# Designing a nanobody against a DinI family protein

The target is a small protein of the DinI family. The site lies mostly on its helices and adjoining loops, where hydrophobic side chains sit among charged ones.

Target sequence: MFVELVYDKRNVAQFPKAAEIIKSELTKRVHHLFTTADVRVKPMQTNSLNTDASKSDKEKLNLMLEEADQ

Starting nanobody: QVQLQESGGGLVQAGGSLRLSCAASERSFSISIIGWFRQGPGKEREFAAAITLSVGETYYADSVKGRFTISRDNDKNTVYLQMNSLKPDDTAVYYCAAADILKAVNLRAPSGYKYWGQGTQVTVSS

Predicted structure:
Amino acid sequence: MFVELVYDKRNVAQFPKAAEIIKSELTKRVHHLFTTADVRVKPMQTNSLNTDASKSDKEKLNLMLEEADQ
Amino acid sequence: QVQLQESGGGLVQAGGSLRLSCAASERSFSISIIGWFRQGPGKEREFAAAITLSVGETYYADSVKGRFTISRDNDKNTVYLQMNSLKPDDTAVYYCAAADILKAVNLRAPSGYKYWGQGTQVTVSS
Repeated sequence: MFVELVYDKRNVAQFPKAAEIIKSELTKRVHHLFTTADVRVKPMQTNSLNTDASKSDKEKLNLMLEEADQ
Repeated sequence: QVQLQESGGGLVQAGGSLRLSCAASERSFSISIIGWFRQGPGKEREFAAAITLSVGETYYADSVKGRFTISRDNDKNTVYLQMNSLKPDDTAVYYCAAADILKAVNLRAPSGYKYWGQGTQVTVSS
């Protein structure tokens, strides 16, 4: 399983090392659910979640990210 | 729901030191950055310092760089702000705030932070 967060780099322009920090934080959250998942981050001008996870596992990932958004 | 509680404020003479603490009521995945803001009399709330909880990367306003040190103790869910060489201009209510870097837009602006403490008064006398 891989999990890739595409994040809008404009939202983190004031964070030196933003990619490293985001990867570290996302890895902790994803590994809480899927301990062996390959976690990737990609700076773009949009936000998306790319994964080869099953539909049910992708739903778990989205709920985890939605909870963090609260 | 995350709640933040500041402590350690008080009255100190110029040149003195204080250590502020920001304790979180629980660890939440939605908290990845703790920042300190301050609001002096008649002024807007301004950024002082921030730390990323997982990596430990730190950020400082130019006005406090070299005098303030932000640190963390993840086992206690607590972030510290060590304030040295205090000046009367440092007099303010100090707020800790929490943000999620996956959702953050501007770490130096109050609008970038979702959760706020109630504030602790720091008064620096000459």

Every structure and binding outcome here is computed, and none is measured. Numbering runs sequentially along each chain rather than following an antibody scheme.

The binder starts with all three of its binding loops engaged: CDR1 near target Glu25 and Arg29, CDR2 near target Lys17 and Ile21, and CDR3 against target Phe15, Ile22 and Arg29. Each design makes substitutions in the baseline, the best binder so far, and these carry forward only if the design improves on it.

## The CDR1 edge and CDR3

Does changing serine 30 to methionine and alanine 104 to serine improve predicted binding? No, it is a regression. In the baseline, Ser30 of CDR1 rests against target Ala68, and Ala104 of CDR3 grazes target Asn11. Both replacements are larger, but the design cannot be placed reliably on the target, so the cause is unclear.

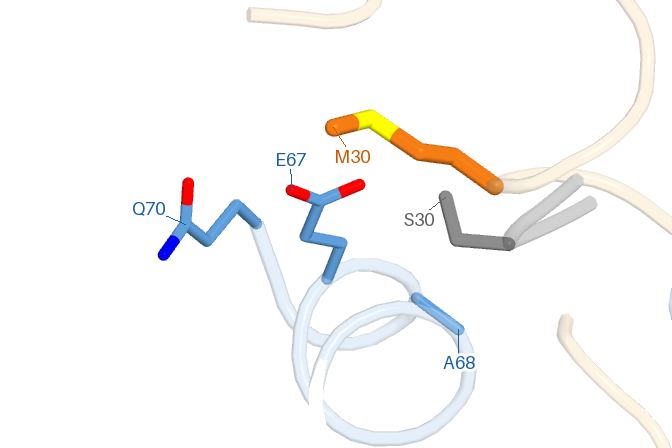
Serine 30 to methionine near target Glu67, Ala68 and Gln70, with the old side chain gray, the new one orange and target residues blue. Each close-up shows one of several predicted models, with close polar atoms joined by dashes; a bond that most other predictions lack is treated as absent in the text.

Is a design with serine 30 to histidine, valine 55 to phenylalanine and leucine 107 to asparagine predicted to bind worse than the baseline? Yes, worse. Val55 in CDR2 ordinarily meets target Ile21, while Leu107 in CDR3 covers target Gln14 and Phe15. Crowding one contact or making the other polar could hurt, though no dependable complex emerges to show it.

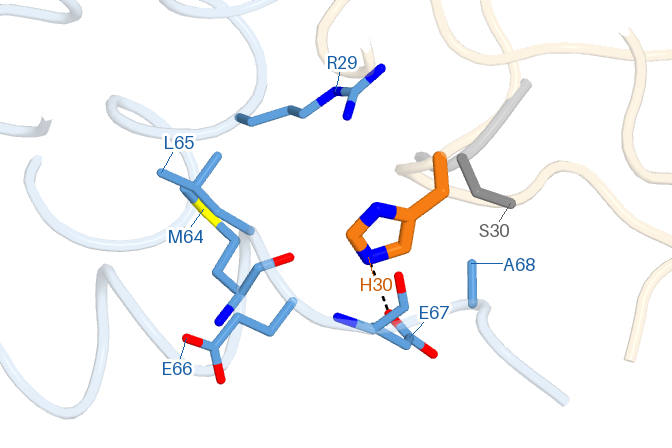
Serine 30 to histidine beside target Arg29, Met64 and Ala68.

Does changing isoleucine 101 to leucine and leucine 102 to phenylalanine do anything to predicted binding? Yes, it weakens it. The original CDR3 pair lies against target Phe15, Ile21, Ile22, Glu25 and Arg29. The new pair is still hydrophobic, yet the binder's placement becomes uncertain, suggesting that shape matters here.

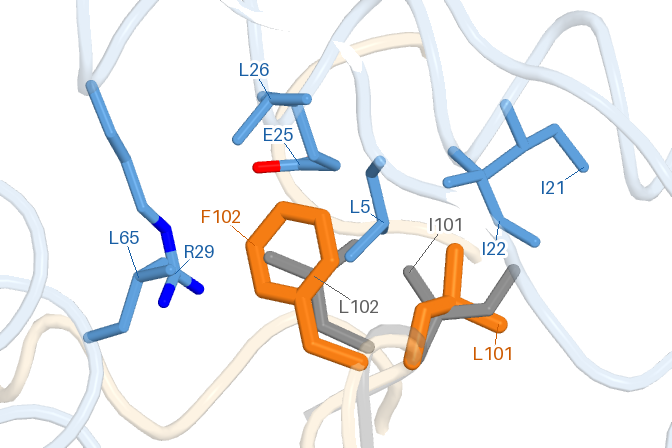
Isoleucine 101 to leucine and leucine 102 to phenylalanine among target Ile21, Ile22, Leu26 and Arg29.

Is changing arginine 108 to leucine and alanine 109 to glycine beneficial, detrimental or neutral? Beneficial, by a large predicted margin, and this becomes the baseline. Neither original CDR3 residue holds a steady contact; afterwards Leu108 only brushes target Gln14, and Gly109 still has no partner.

The benefit may therefore be indirect. Binder Glu57 now lies against target Phe15 and hydrogen bonds to the backbone of target Lys17, although some contacts elsewhere disappear. Neither substitution can be credited alone.

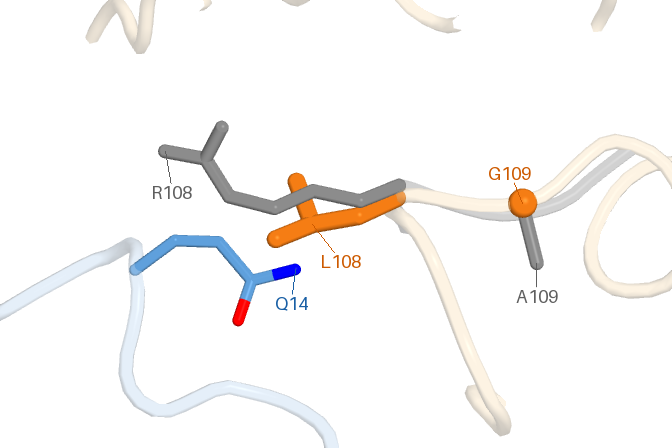
Arginine 108 to leucine and alanine 109 to glycine near target Gln14, with the old binder laid onto the new pose.

Is it true that changing lysine 103 to leucine, leucine 108 to arginine and glycine 109 to alanine makes a weaker binder? True, it is predicted to be much weaker. Lys103 hydrogen bonds to the backbone of target Leu65 and leans on target Glu66, whereas leucine only skims the former. Positions 108 and 109 also revert, and binder Glu57 trades its backbone bond to target Lys17 for a salt bridge. Either change could contribute.

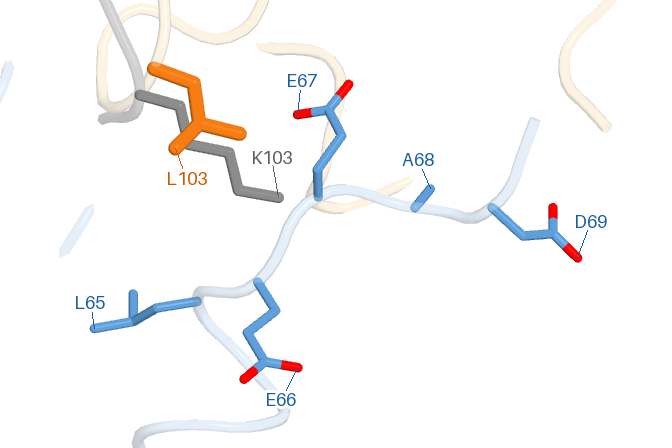
Lysine 103 to leucine beside target Leu65, Glu66 and Asp69.

Does changing isoleucine 101 to lysine and valine 105 to isoleucine improve modelled binding? No, it is a large regression. Ile101 nestles among target Ala18, Ile21 and Ile22, while Val105 hardly reaches target Asn11. The design finds no convincing bound position, plausibly because burying a charge among hydrophobic groups is costly.

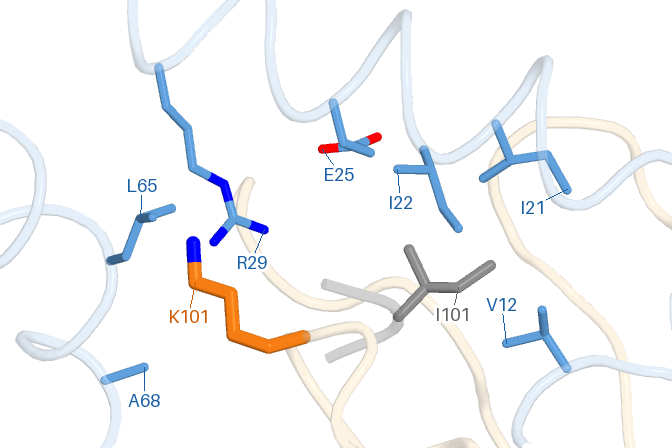
Isoleucine 101 to lysine, laid onto the earlier design's pose, near target Val12, Ile21, Ile22 and Glu25.

Is a design with alanine 50 to serine and leucine 102 to tyrosine expected to bind worse? Yes, far worse. Ala50 in CDR2 grazes target Phe15, and Leu102 fits against target Ile22, Leu26 and Arg29. The new arrangement is uncertain. Both designs with a ring at 102 fare poorly, hinting at limited room, although each has a second substitution.

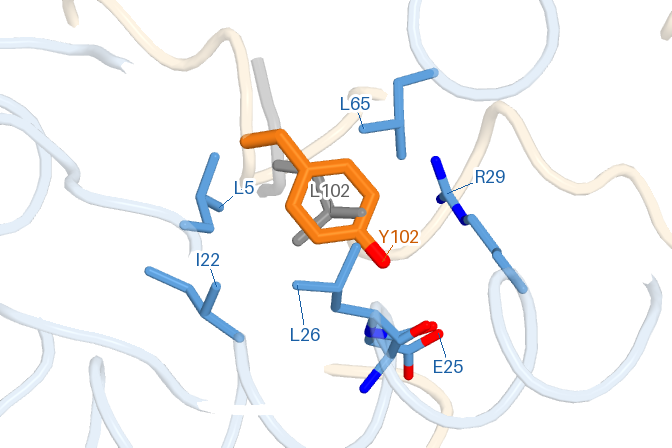
Leucine 102 to tyrosine among target Leu5, Ile22, Leu26 and Arg29.

Does changing serine 30 to leucine and leucine 107 to glutamine affect predicted binding at all? Yes, it weakens it greatly. Ser30 makes only glancing contact in this baseline, but Leu107 lies on target Gln14 and Phe15. A polar amide may cover that aromatic ring poorly, though there is no trustworthy structure to check.

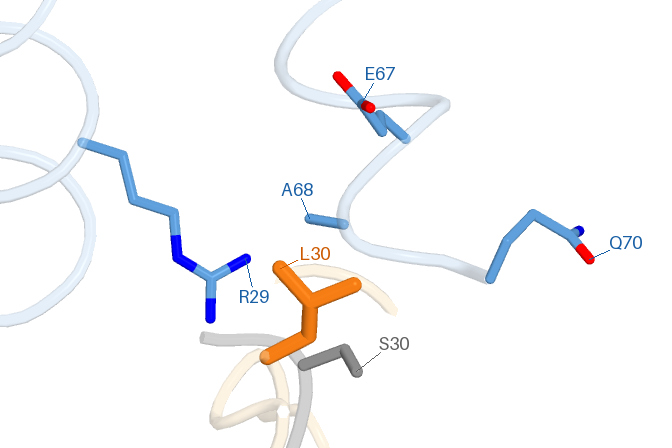
Serine 30 to leucine near target Arg29, Glu67 and Ala68.

## CDR2 and its neighbours around target Phe15

Is changing threonine 52 to serine and valine 105 to threonine helpful, harmful or neutral? Harmful, according to the prediction. Thr52 touches target Phe15 and Ile21, while serine, a methyl group shorter, keeps only the latter. Binder Glu57 also loses target Phe15 and swaps its backbone bond to target Lys17 for a salt bridge. Position 105 grazes target Asn11 either way, making position 52 the likelier cause.

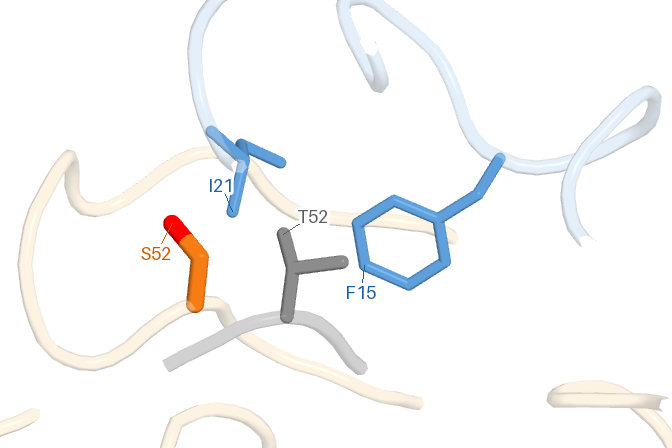
Threonine 52 to serine beside target Phe15 and Ile21.

Is it true that changing lysine 103 to histidine and alanine 104 to aspartate weakens the binder? True, predicted binding falls sharply. In the baseline, Lys103 bonds to the backbone of target Leu65, and the backbone of Ala104 bonds to target Asn11. Histidine's shorter reach or aspartate's charge might disturb these links, but the new complex is too uncertain to tell.

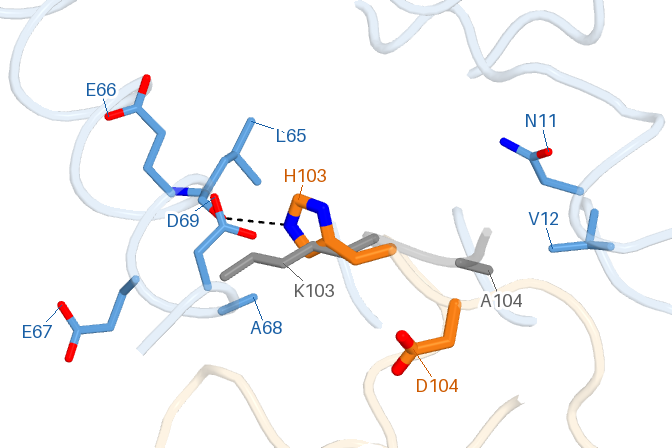
Lysine 103 to histidine and alanine 104 to aspartate near target Asn11, Leu65 and Glu66.

Does changing tyrosine 59 to phenylalanine and isoleucine 101 to valine bring a predicted improvement? No, a large regression. Position 59 shifts from target Gln14 and Phe15 to target Phe15, Pro16 and Ile21. The smaller Val101 meets target Glu25 but gives up target Ala18 and Ile22, and binder Phe29, Thr52 and Val55 also lose packing. An underfilled hydrophobic patch is one possible explanation.

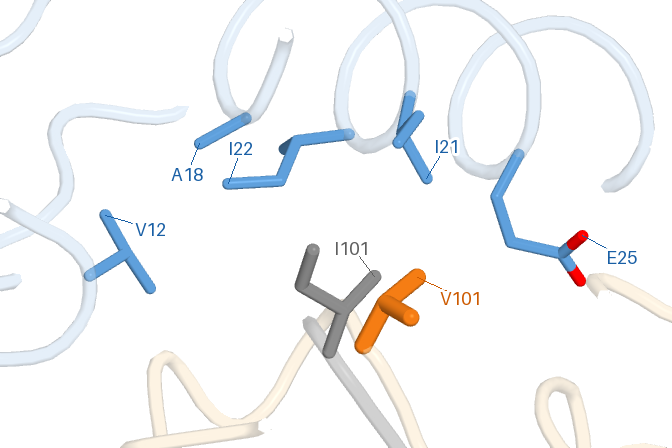
Isoleucine 101 to valine among target Ala18, Ile21, Ile22 and Glu25.

Is a design with phenylalanine 29 to aspartate and glutamate 57 to serine a poorer binder than the baseline? Yes, it is predicted to be far poorer. Binder Asp29 keeps the backbone hydrogen bond to target Arg29 but loses the packing that phenylalanine supplies. Ser57 lets go of target Phe15 and Lys17 and merely brushes target Ile21. Placing a negative charge near the target's arginine apparently does not repay these losses.

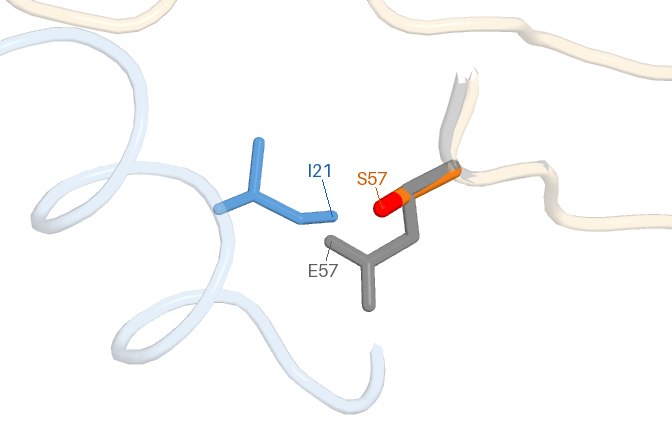
Glutamate 57 to serine near target Ile21, with the old binder laid onto the new pose.

Does changing serine 30 to glutamine and glutamate 57 to phenylalanine make any difference? Yes, computed binding is much weaker. Gln30 makes only light contacts, as serine does. Phe57 settles on target Ile21, which binder Val55 vacates, and abandons target Phe15 and Lys17. Its ring cannot replace glutamate's hydrogen bond to the target backbone, a likely part of the cost.

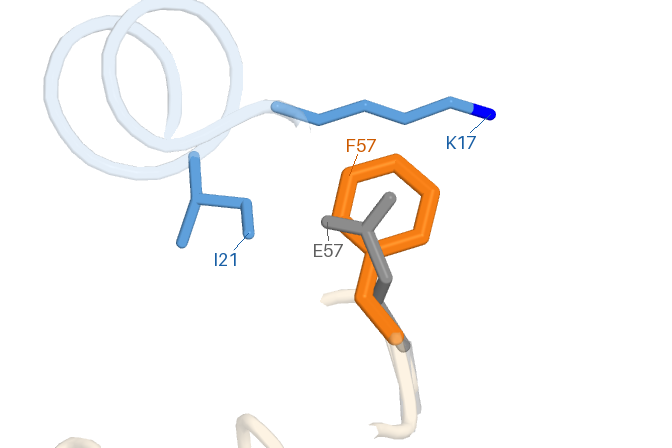
Glutamate 57 to phenylalanine near target Lys17 and Ile21, with the old binder laid onto the new pose.

Which describes changing isoleucine 33 to proline and valine 55 to alanine: beneficial, detrimental or neutral? Strongly detrimental in the prediction. Ile33 in CDR1 lightly touches target Phe15, and Val55 sits against target Ile21. Proline may distort the backbone and alanine offers less hydrophobic surface, but without a reliable bound structure both ideas remain conjecture.

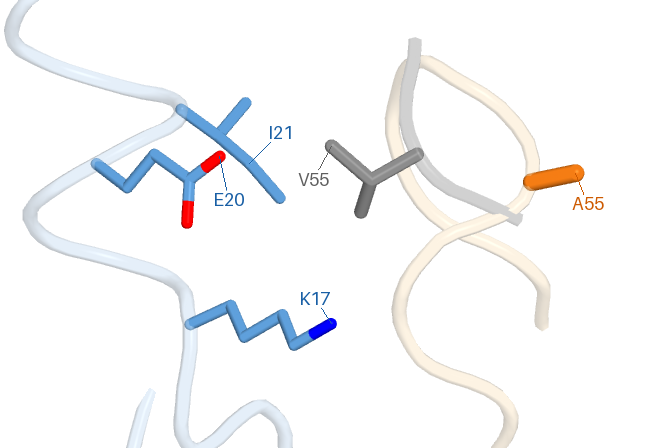
Valine 55 to alanine, laid onto the earlier design's pose, near target Lys17, Glu20 and Ile21.

## The flanks of the site

Is it true that changing serine 30 to tyrosine, serine 32 to threonine and tyrosine 59 to leucine makes a weaker binder? False, it is predicted to be stronger and becomes the baseline. Where serine has only faint contacts, Tyr30 reaches target Met64 and Glu67 and hydrogen bonds to the former's backbone. Thr32 rests on target Glu25, whereas Ser32 has no steady partner. Leu59 retains target Gln14 and Phe15. The new CDR1 contacts plausibly explain the gain, though no substitution is isolated.

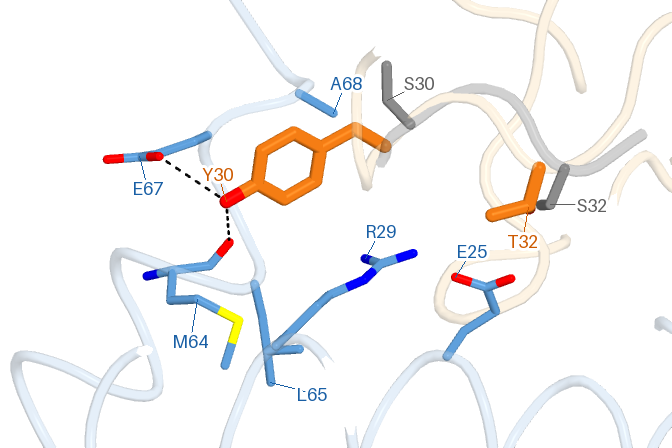
Serine 30 to tyrosine and serine 32 to threonine beside target Glu25, Met64 and Glu67.

Does changing glutamate 57 to serine and leucine 107 to asparagine improve expected binding? No, it is a large step back. Ser57 bonds to the backbone of target Pro16 but surrenders glutamate's contacts with target Phe15 and Lys17. Asn107 also leaves target Phe15 and just grazes target Asn11. Uncovering that ring probably costs more than the replacement bond returns.

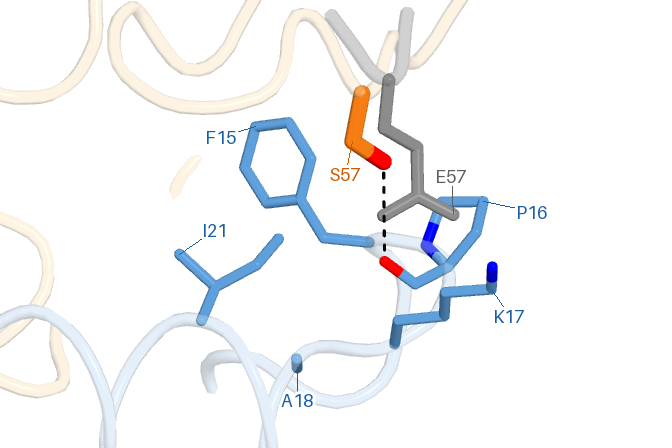
Glutamate 57 to serine beside target Phe15, Pro16 and Lys17.

Is a design with phenylalanine 29 to glutamate, threonine 52 to serine and leucine 107 to asparagine predicted to bind worse? Yes, far worse. Binder Glu29 loses both the packing and the backbone bond with target Arg29. Ser52 only skims target Phe15 and Ile21, Asn107 again leaves that phenylalanine, and binder Tyr30 loses its bond to target Met64. Each substitution removes nonpolar surface, which may loosen the whole interface.

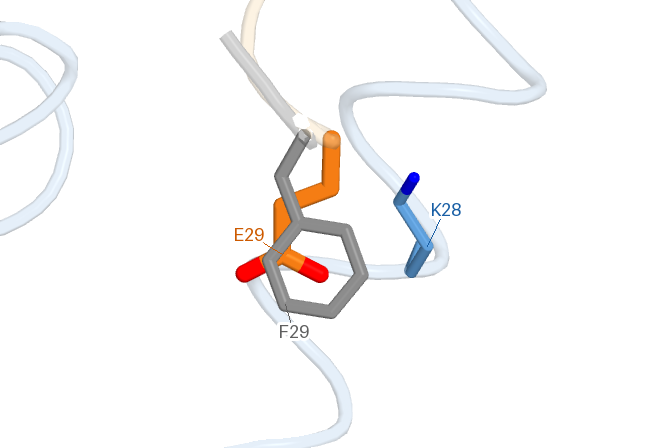
Phenylalanine 29 to glutamate near target Lys28, with the old binder laid onto the new pose.

Is changing leucine 59 to histidine and valine 105 to threonine beneficial, detrimental or neutral? Beneficial for predicted binding, so both join the baseline. His59 keeps target Gln14 and Phe15, and Thr105 brushes target Asn11 as valine does. Binder Ile101 gains target Val12, while binder Lys114 loses target Gln70. These small shifts do not clearly explain the improvement.

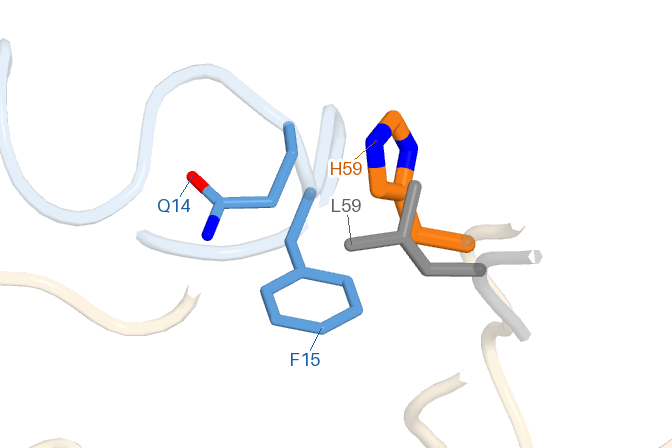
Leucine 59 to histidine beside target Gln14 and Phe15.

Does changing tyrosine 30 to tryptophan and leucine 102 to glycine do anything to modelled binding? Yes, it weakens it greatly. Trp30 lies against target Arg29 and Ala68 but lacks tyrosine's bond to target Met64. Gly102, having no side chain, replaces leucine's fit against target Ile22, Leu26 and Arg29 with faint contacts to target Leu5 and Ile22, probably leaving a gap.

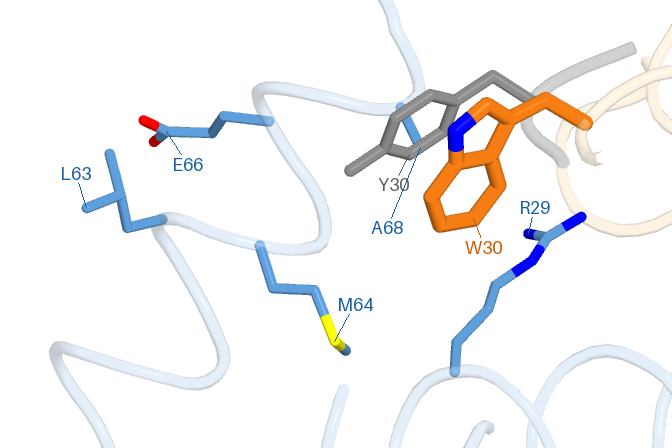
Tyrosine 30 to tryptophan near target Arg29, Met64 and Ala68.

## The whole interface

The best design carries Tyr30, Thr32, His59, Thr105, Leu108 and Gly109, and is predicted to bind far better than the starting nanobody.

Its sequence: QVQLQESGGGLVQAGGSLRLSCAASERSFYITIIGWFRQGPGKEREFAAAITLSVGETHYADSVKGRFTISRDNDKNTVYLQMNSLKPDDTAVYYCAAADILKATNLLGPSGYKYWGQGTQVTVSS

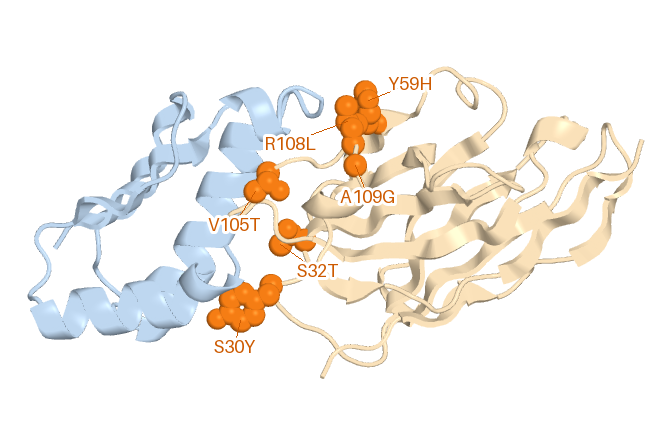
The final complex, with the target pale blue, the binder pale orange and side chains that differ from the start as orange spheres.

The predictions favor an aliphatic centre in CDR3, with Ile101 against target Val12, Ala18, Ile21 and Ile22, and Leu102 against target Ile22, Leu26 and Arg29. Around it, they favor nonpolar cover for target Phe15 and Ile21 from binder Thr52, Val55 and Leu107, and a glutamate at 57 that reaches the backbone of target Lys17. Leucine and glycine at 108 and 109 are favored as a pair despite scant direct contact, while position 59 accommodates tyrosine, leucine or histidine.

Target Arg29 is held by packing and a backbone hydrogen bond from binder Phe29, plus a salt bridge from binder Asp100, which no design varies. The favored CDR1 also sets Thr32 on target Glu25 and bonds Tyr30 to the backbone of target Met64.

Because every design combines substitutions, rules for single positions remain inferences. With that caution, the predictions argue against shrinking, reshaping or charging the side chains at 101 and 102, placing polar amides at 107 or acids at 29, trimming 52 to serine, and replacing the glutamate at 57.